Q: The target is a bacterial GIY-YIG domain-containing protein: MERGGCVYIITNYNNTTFYTGVTSDIQSRIYEHINHTHEHAFSKRYKLSKLVYYKFYPSIEEAINEEKRIKGGSRLKKITLIETLNPRWEDLYQKEVKHW

The starting design is a 92-residue minibinder: QLNILENAEKTMEEYIKIHIGNDKNPSDAVLDAYEQLLVQSLMDIMFDLIRKSKKVKSKKEVKKIWKEADKYAEKVEKKFLSLYKKFLKEYQ

Where do they meet?

A: The binder's second helix lies across a largely aromatic patch of the target, including Y19, H33, F42 and Y46, bordered by charged R29, E32 and K71. The first helix reaches target S74 and R75, and the third meets target H40, F42 and R45. All structures and binding effects here are computed, not measured. Each variant alters the template, meaning the best design so far.

Q: In the second helix, Q40 rests against target Y19 and K71 and hydrogen-bonds to the T20 backbone, while binder F47 contacts target Y19, R29 and H33. What do Q40A and F47Y do?

A: The modelled interface deteriorates, so the template stays. This variant cannot be placed reliably on the target, leaving no new contacts to interpret, though alanine cannot make glutamine's side-chain hydrogen bond.

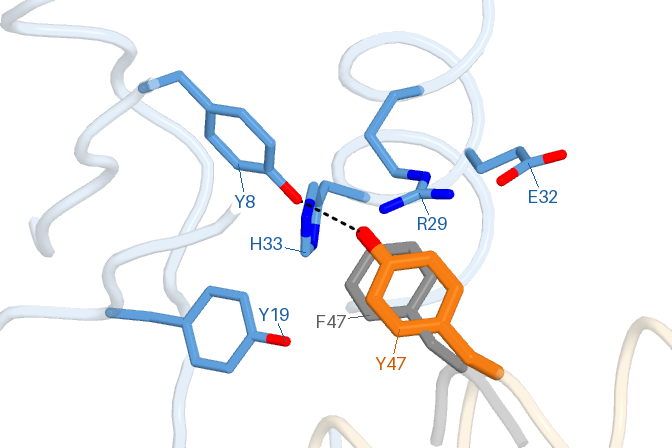
F47Y beside target Y19, R29 and H33, with the old side chain gray, the new one orange and target residues blue. Throughout, dashed lines are the polar contacts of just the one model drawn; the text counts only contacts that most of the models share.

Q: Binder M43 touches target Y19 and L48, and binder R51 has no lasting partner. What about M43F with R51D?

A: The modelled interface improves greatly, and this becomes the template. F43 keeps methionine's partners and adds target H33, S43 and Y46. D51 forms a salt bridge with target R29, despite the target's acidic E32 nearby. Fuller packing and a complementary charge could both contribute.

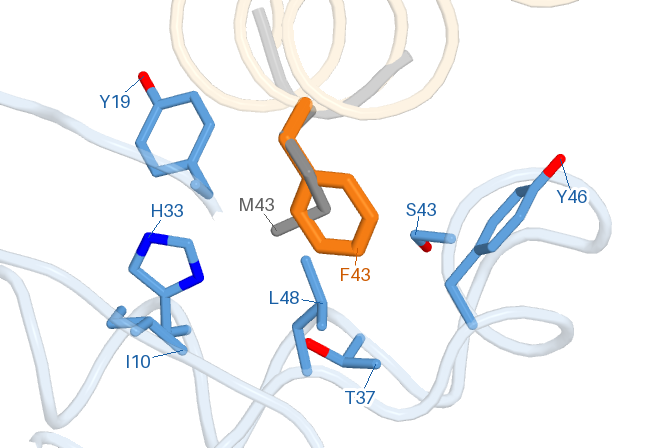
M43F among target Y19, H33, S43, Y46 and L48.

Q: F47 and D51 now share target R29 as a partner. How do F47Y and D51Q fare?

A: There is a large deterioration in the modelled interface. Y47 hydrogen-bonds to target R29 but leaves Y19 and H33, while Q51 only grazes target E32. The added hydroxyl may displace the ring, compounding the lost salt bridge.

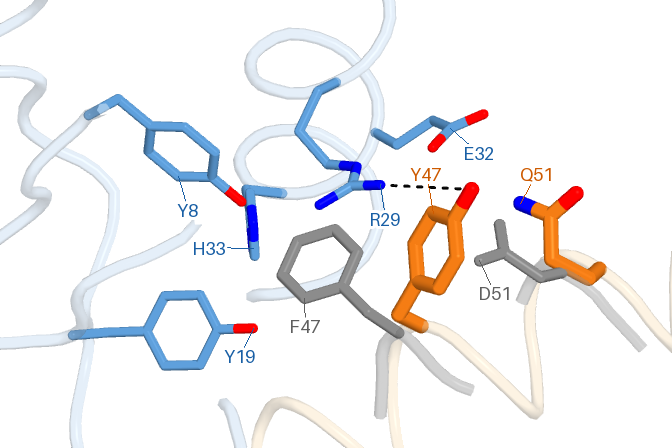
F47Y and D51Q near target Y19, R29, E32 and H33.

Q: In the same helix, D32 pairs with target R75, while D44 pairs with target K71 and hydrogen-bonds to Y19. What follows from D32G and D44H?

A: The modelled interface deteriorates sharply. G32 holds no stable contact, and H44 merely brushes target Y19. Removing acids that face positive target residues is the likely cost, and glycine may also loosen the helix.

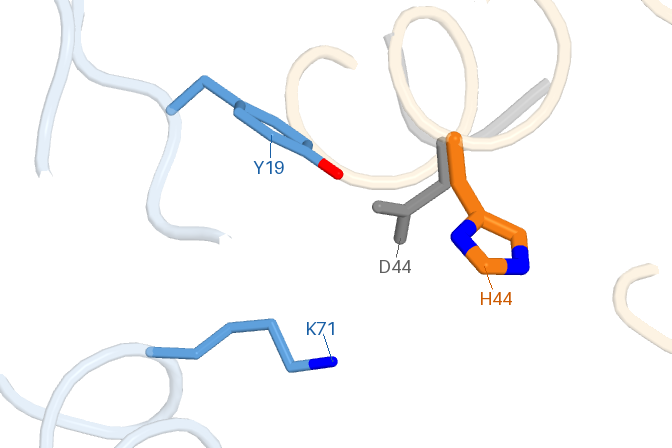
D44H beside target Y19 and K71.

Q: Binder Q36 leans on target R75, and binder L49 on target H40. What happens with Q36N and L49A?

A: The modelled interface holds about level, and the template is kept. N36 only skims the target and A49 loses contact, while binder W66 picks up target F42. The original contacts seem dispensable or readily compensated.

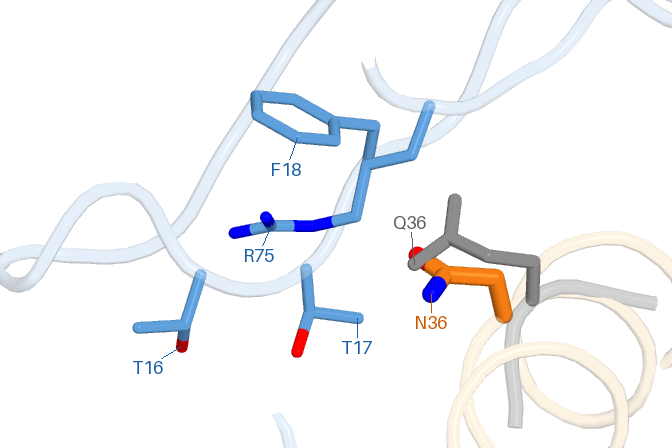
Q36N near target T16, T17, F18 and R75.

Q: Q40 bonds to the target's T20 backbone, and E77, in the third helix, forms a salt bridge with target R45. What about Q40N and E77Q?

A: With these, the modelled interface deteriorates. N40 retains only target K71, Q77 loses its salt bridge, and the binder's bridges to target R75 also disappear. Asparagine is probably too short to reach that backbone, though the lost charge may matter too.

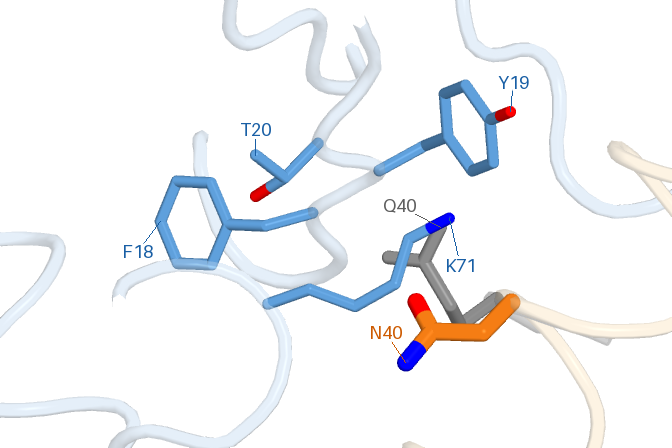
Q40N beside target Y19, T20 and K71.

Q: Binder F43 and F47 both sit against target Y19 and H33. How does the F43P, F47M variant compare?

A: Its modelled interface deteriorates severely. P43 touches only target Y19, while M47 keeps target R29 and H33. Much aromatic packing is gone, and proline, lacking a backbone amide hydrogen, probably disturbs the helix.

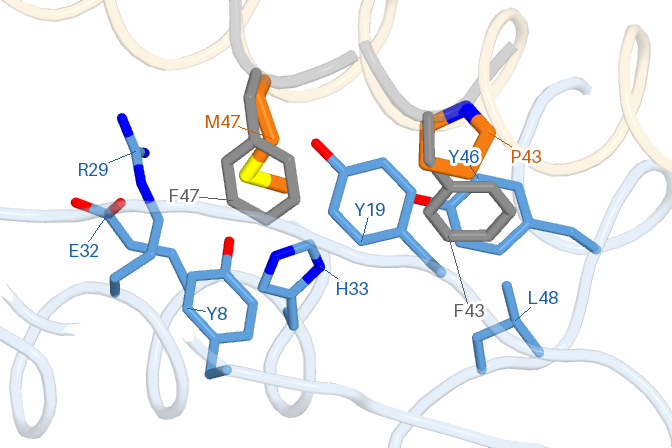
F43P and F47M among target Y19, R29, H33, Y46 and L48.

Q: Q40 lies against target Y19 and K71, and A73, in the third helix, against target F42. What do Q40W and A73Y give?

A: A steep deterioration of the modelled interface. Both rings keep those neighbours, but the bond to the target's T20 backbone disappears. Bulk apparently cannot substitute for that bond, and either ring may crowd its site.

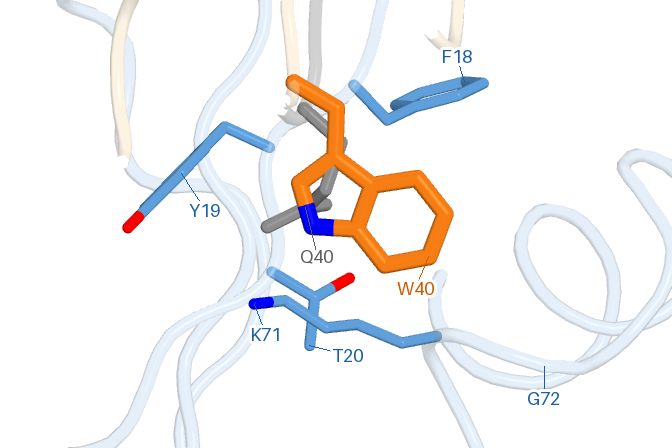
Q40W near target Y19, T20, K71 and G72.

Q: D32 and D51 form salt bridges with target R75 and R29, respectively. What of D32E with D51Q?

A: The modelled interface deteriorates. Binder E32 lies along target R75 and bonds to its backbone, but neither position keeps its salt bridge, which plausibly explains the decline. D51Q fares worse alongside F47Y, hinting that the tyrosine carries its own cost.

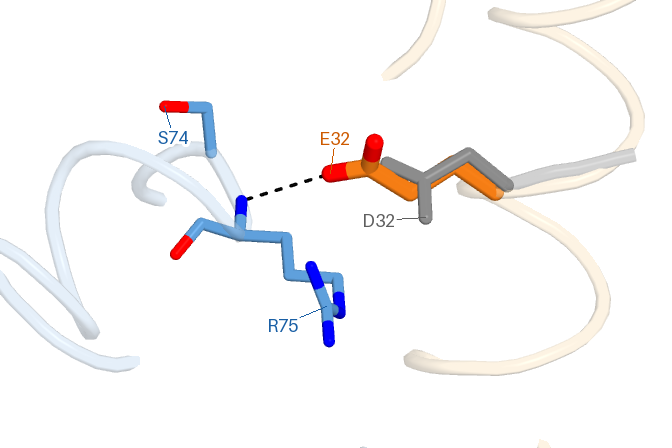
D32E beside target S74 and R75.

Q: Take Q40, bonded to the target's T20 backbone, and D51, paired with target R29. What happens with Q40K and D51W?

A: The modelled interface deteriorates greatly, and no dependable binding arrangement emerges. From chemistry alone, lysine might repel target K71, and tryptophan cannot form aspartate's salt bridge.

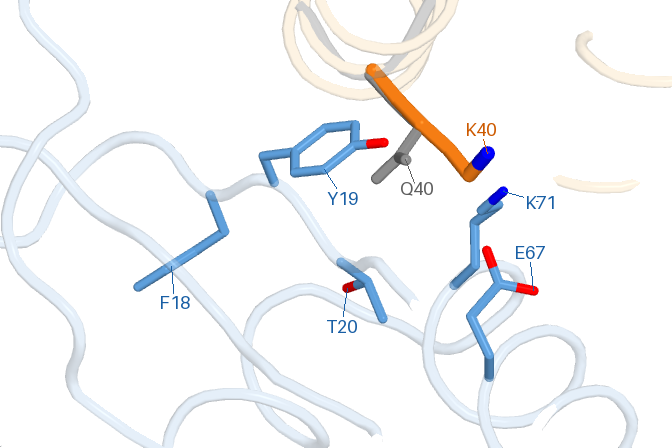
Q40K, with the variant laid onto the template's pose, near target Y19, T20 and K71.

Q: W66, in the third helix, rests on target H40. How does W66Y do together with D51Y, at the position paired with target R29?

A: This pair brings a large deterioration in the modelled interface. Y66 still contacts target H40, whereas Y51 finds no steady partner. That points toward the missing salt bridge, although neither replacement appears alone.

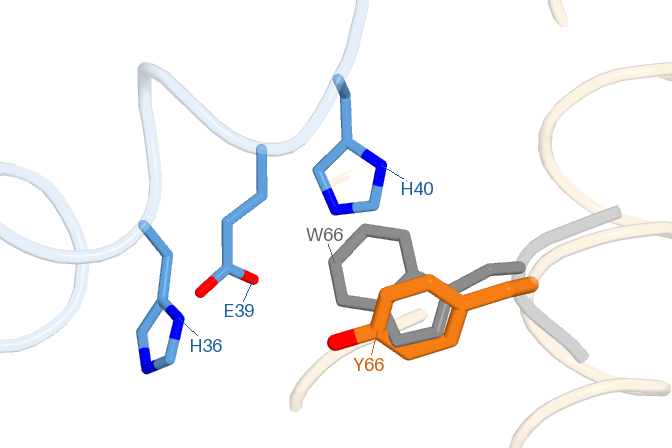
W66Y near target H36, E39 and H40.

Q: Binder E35 pairs with target R75, and binder D70 lightly brushes target H40 and F42. What about E35W and D70V?

A: The modelled interface is essentially unchanged, so neither is carried forward. W35 hydrogen-bonds to target T17 and contacts Y46, while V70 meets target F42. These gains may offset the lost salt bridge.

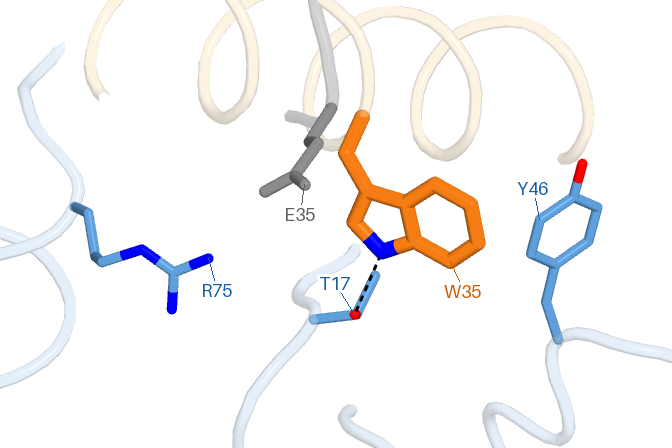
E35W among target T17, Y46 and R75.

Q: In the first helix, H19 touches target S74, and N22 has no regular contact. What do H19N and N22E do?

A: The modelled interface improves, and both join the template. N19 hardly reaches target S74, but E22 hydrogen-bonds to it and lies against target L76. Binder Y15 also engages target S74 and the R75 backbone. Glutamate's longer reach and a smaller residue at 19 may help this helix settle.

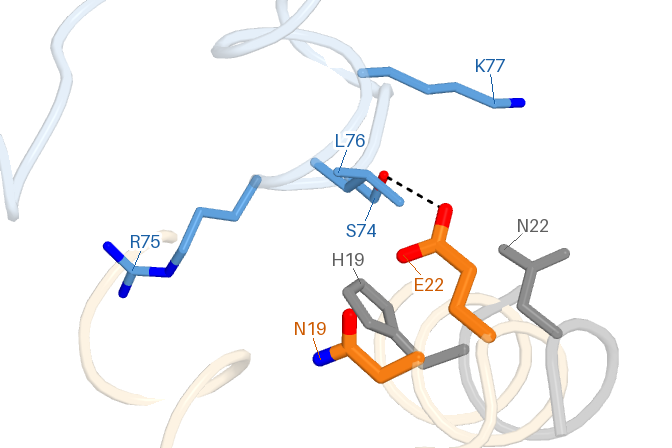
H19N and N22E beside target S74, R75, L76 and K77.

Q: D23, in the following binder loop, has no settled partner, and W66 still rests on target H40. How do D23F and W66N fare?

A: The modelled interface improves, making this the template. F23 contacts target S74, and N66 adds a hydrogen bond to target H40 while staying against it. Binder Y15 and N19 also engage the target's G72 and G73 stretch. Either end of the interface could supply the benefit.

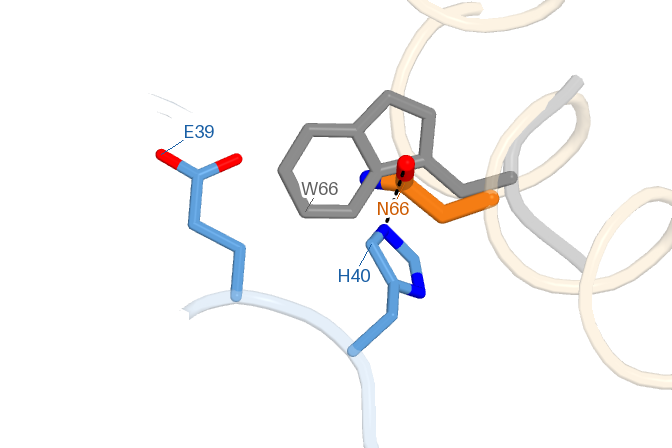
W66N beside target E39 and H40.

Q: Binder K54 pairs with target E32 near the like-charged R29, and D70 now hydrogen-bonds to target H40. What about K54H and D70F?

A: Here the modelled interface deteriorates. H54 scarcely reaches target E32, F70 lies against target A41 and F42, and binder Y15 loses target G72 and G73. The new packing seemingly fails to repay the lost polar bonds.

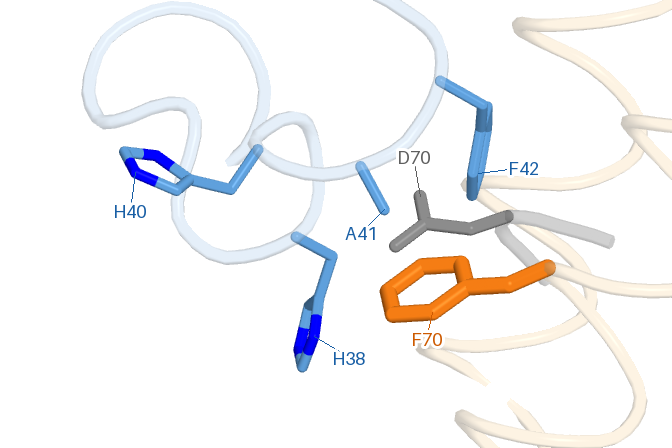
D70F near target H40, A41 and F42.

Q: Binder N19 hydrogen-bonds to target K77 and the G72 and S74 backbones, while binder A69 grazes target F42. What follows from N19D and A69L?

A: The modelled interface deteriorates. L69 gains packing with target H40 and F42, but D19 bonds only to the target's R75 backbone, and binder Y15 loses packing. Aspartate lacks asparagine's hydrogen-bond donor, which probably unravels the network.

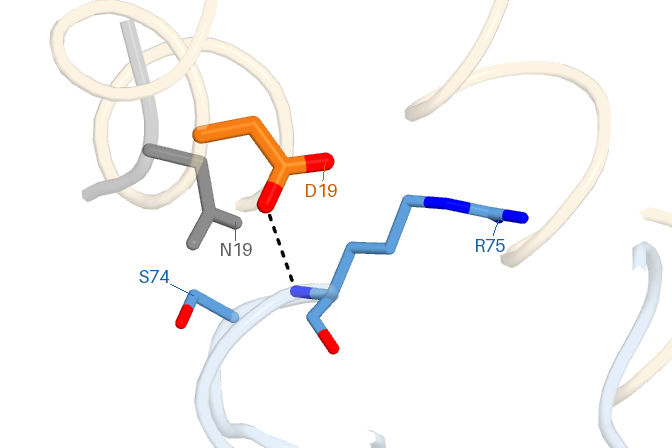
N19D, with the old binder laid onto the new pose, near target S74 and R75.

Q: L49 touches target H40, and K54 pairs with target E32. What do L49G and K54R change?

A: Overall, the modelled interface stays much the same, and the template stands. R54 preserves the salt bridge, while G49 loses contact. As with L49A, the leucine appears to contribute little.

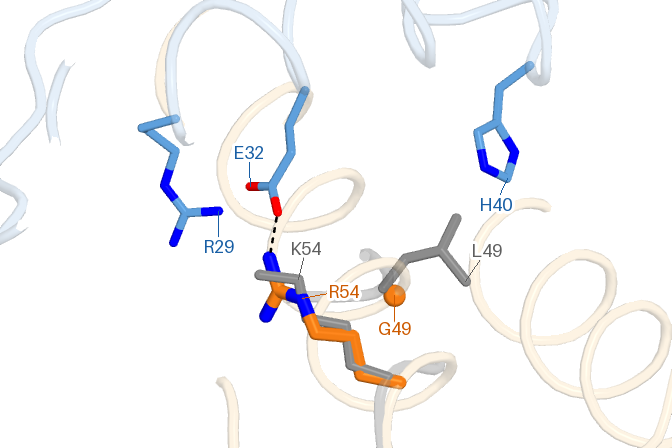
K54R and L49G near target R29, E32 and H40.

Q: E22 engages target S74 and L76, and binder L42 sits against target F42 and Y46. What about E22F and L42V?

A: The result is a deterioration of the modelled interface. V42 keeps leucine's partners, but F22 shifts to target R75 without the hydrogen bond, and binder Y15 loses target G72 and G73. A disturbed first helix seems likely, though valine also suits helices less well.

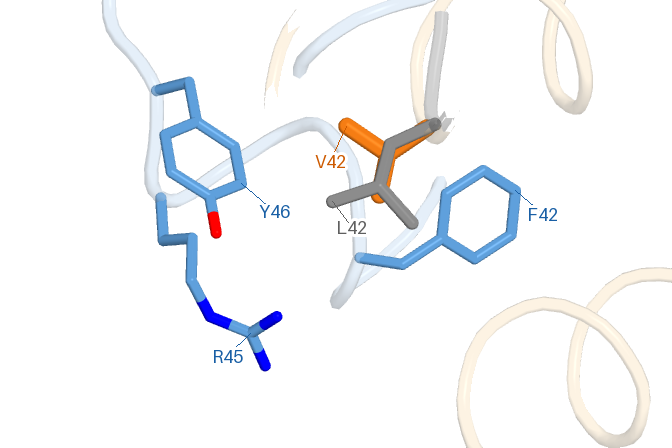
L42V beside target F42, R45 and Y46.

Q: Which design ranks highest overall?

A: The template carrying H19N, N22E, D23F, M43F, R51D and W66N, whose modelled interface is confidently predicted and greatly improved over the start: QLNILENAEKTMEEYIKINIGEFKNPSDAVLDAYEQLLVQSLFDIMFDLIDKSKKVKSKKEVKKINKEADKYAEKVEKKFLSLYKKFLKEYQ

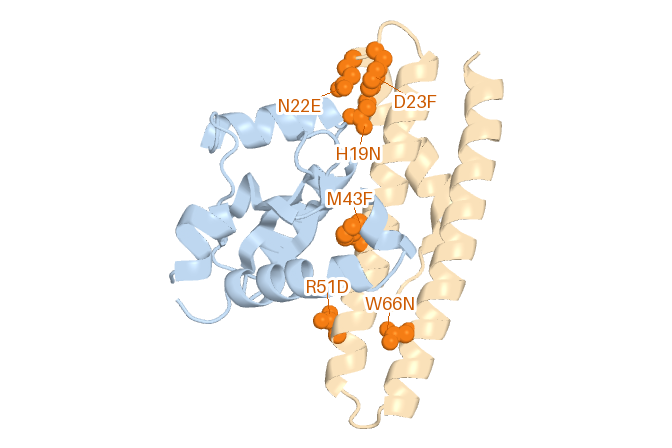
The final complex, with the target pale blue, the binder pale orange and side chains that differ from the start as orange spheres.

Q: What does this target want from a binder?

A: The predictions favor a central helix with phenylalanines at 43 and 47 against target Y19 and H33, and glutamine at 40 reaching the target's T20 backbone. Around that core, they favor aspartates at 32, 44 and 51, facing target R75, K71 and R29. At one edge, binder Y15, N19, E22 and F23 supply hydrogen bonds and packing along target G72 to K77. At the other, small polar residues at 66 and 70 bond to target H40.

Binder positions 35, 36 and 49 look tolerant, and 54 accepts lysine or arginine. Because replacements come in pairs, individual preferences remain inferences. Still, the predictions argue against proline in the central helix, tyrosine at 47, resizing Q40, removing the aspartates around the core, or trading hydrogen bonds at 22 and 70 for aromatic bulk.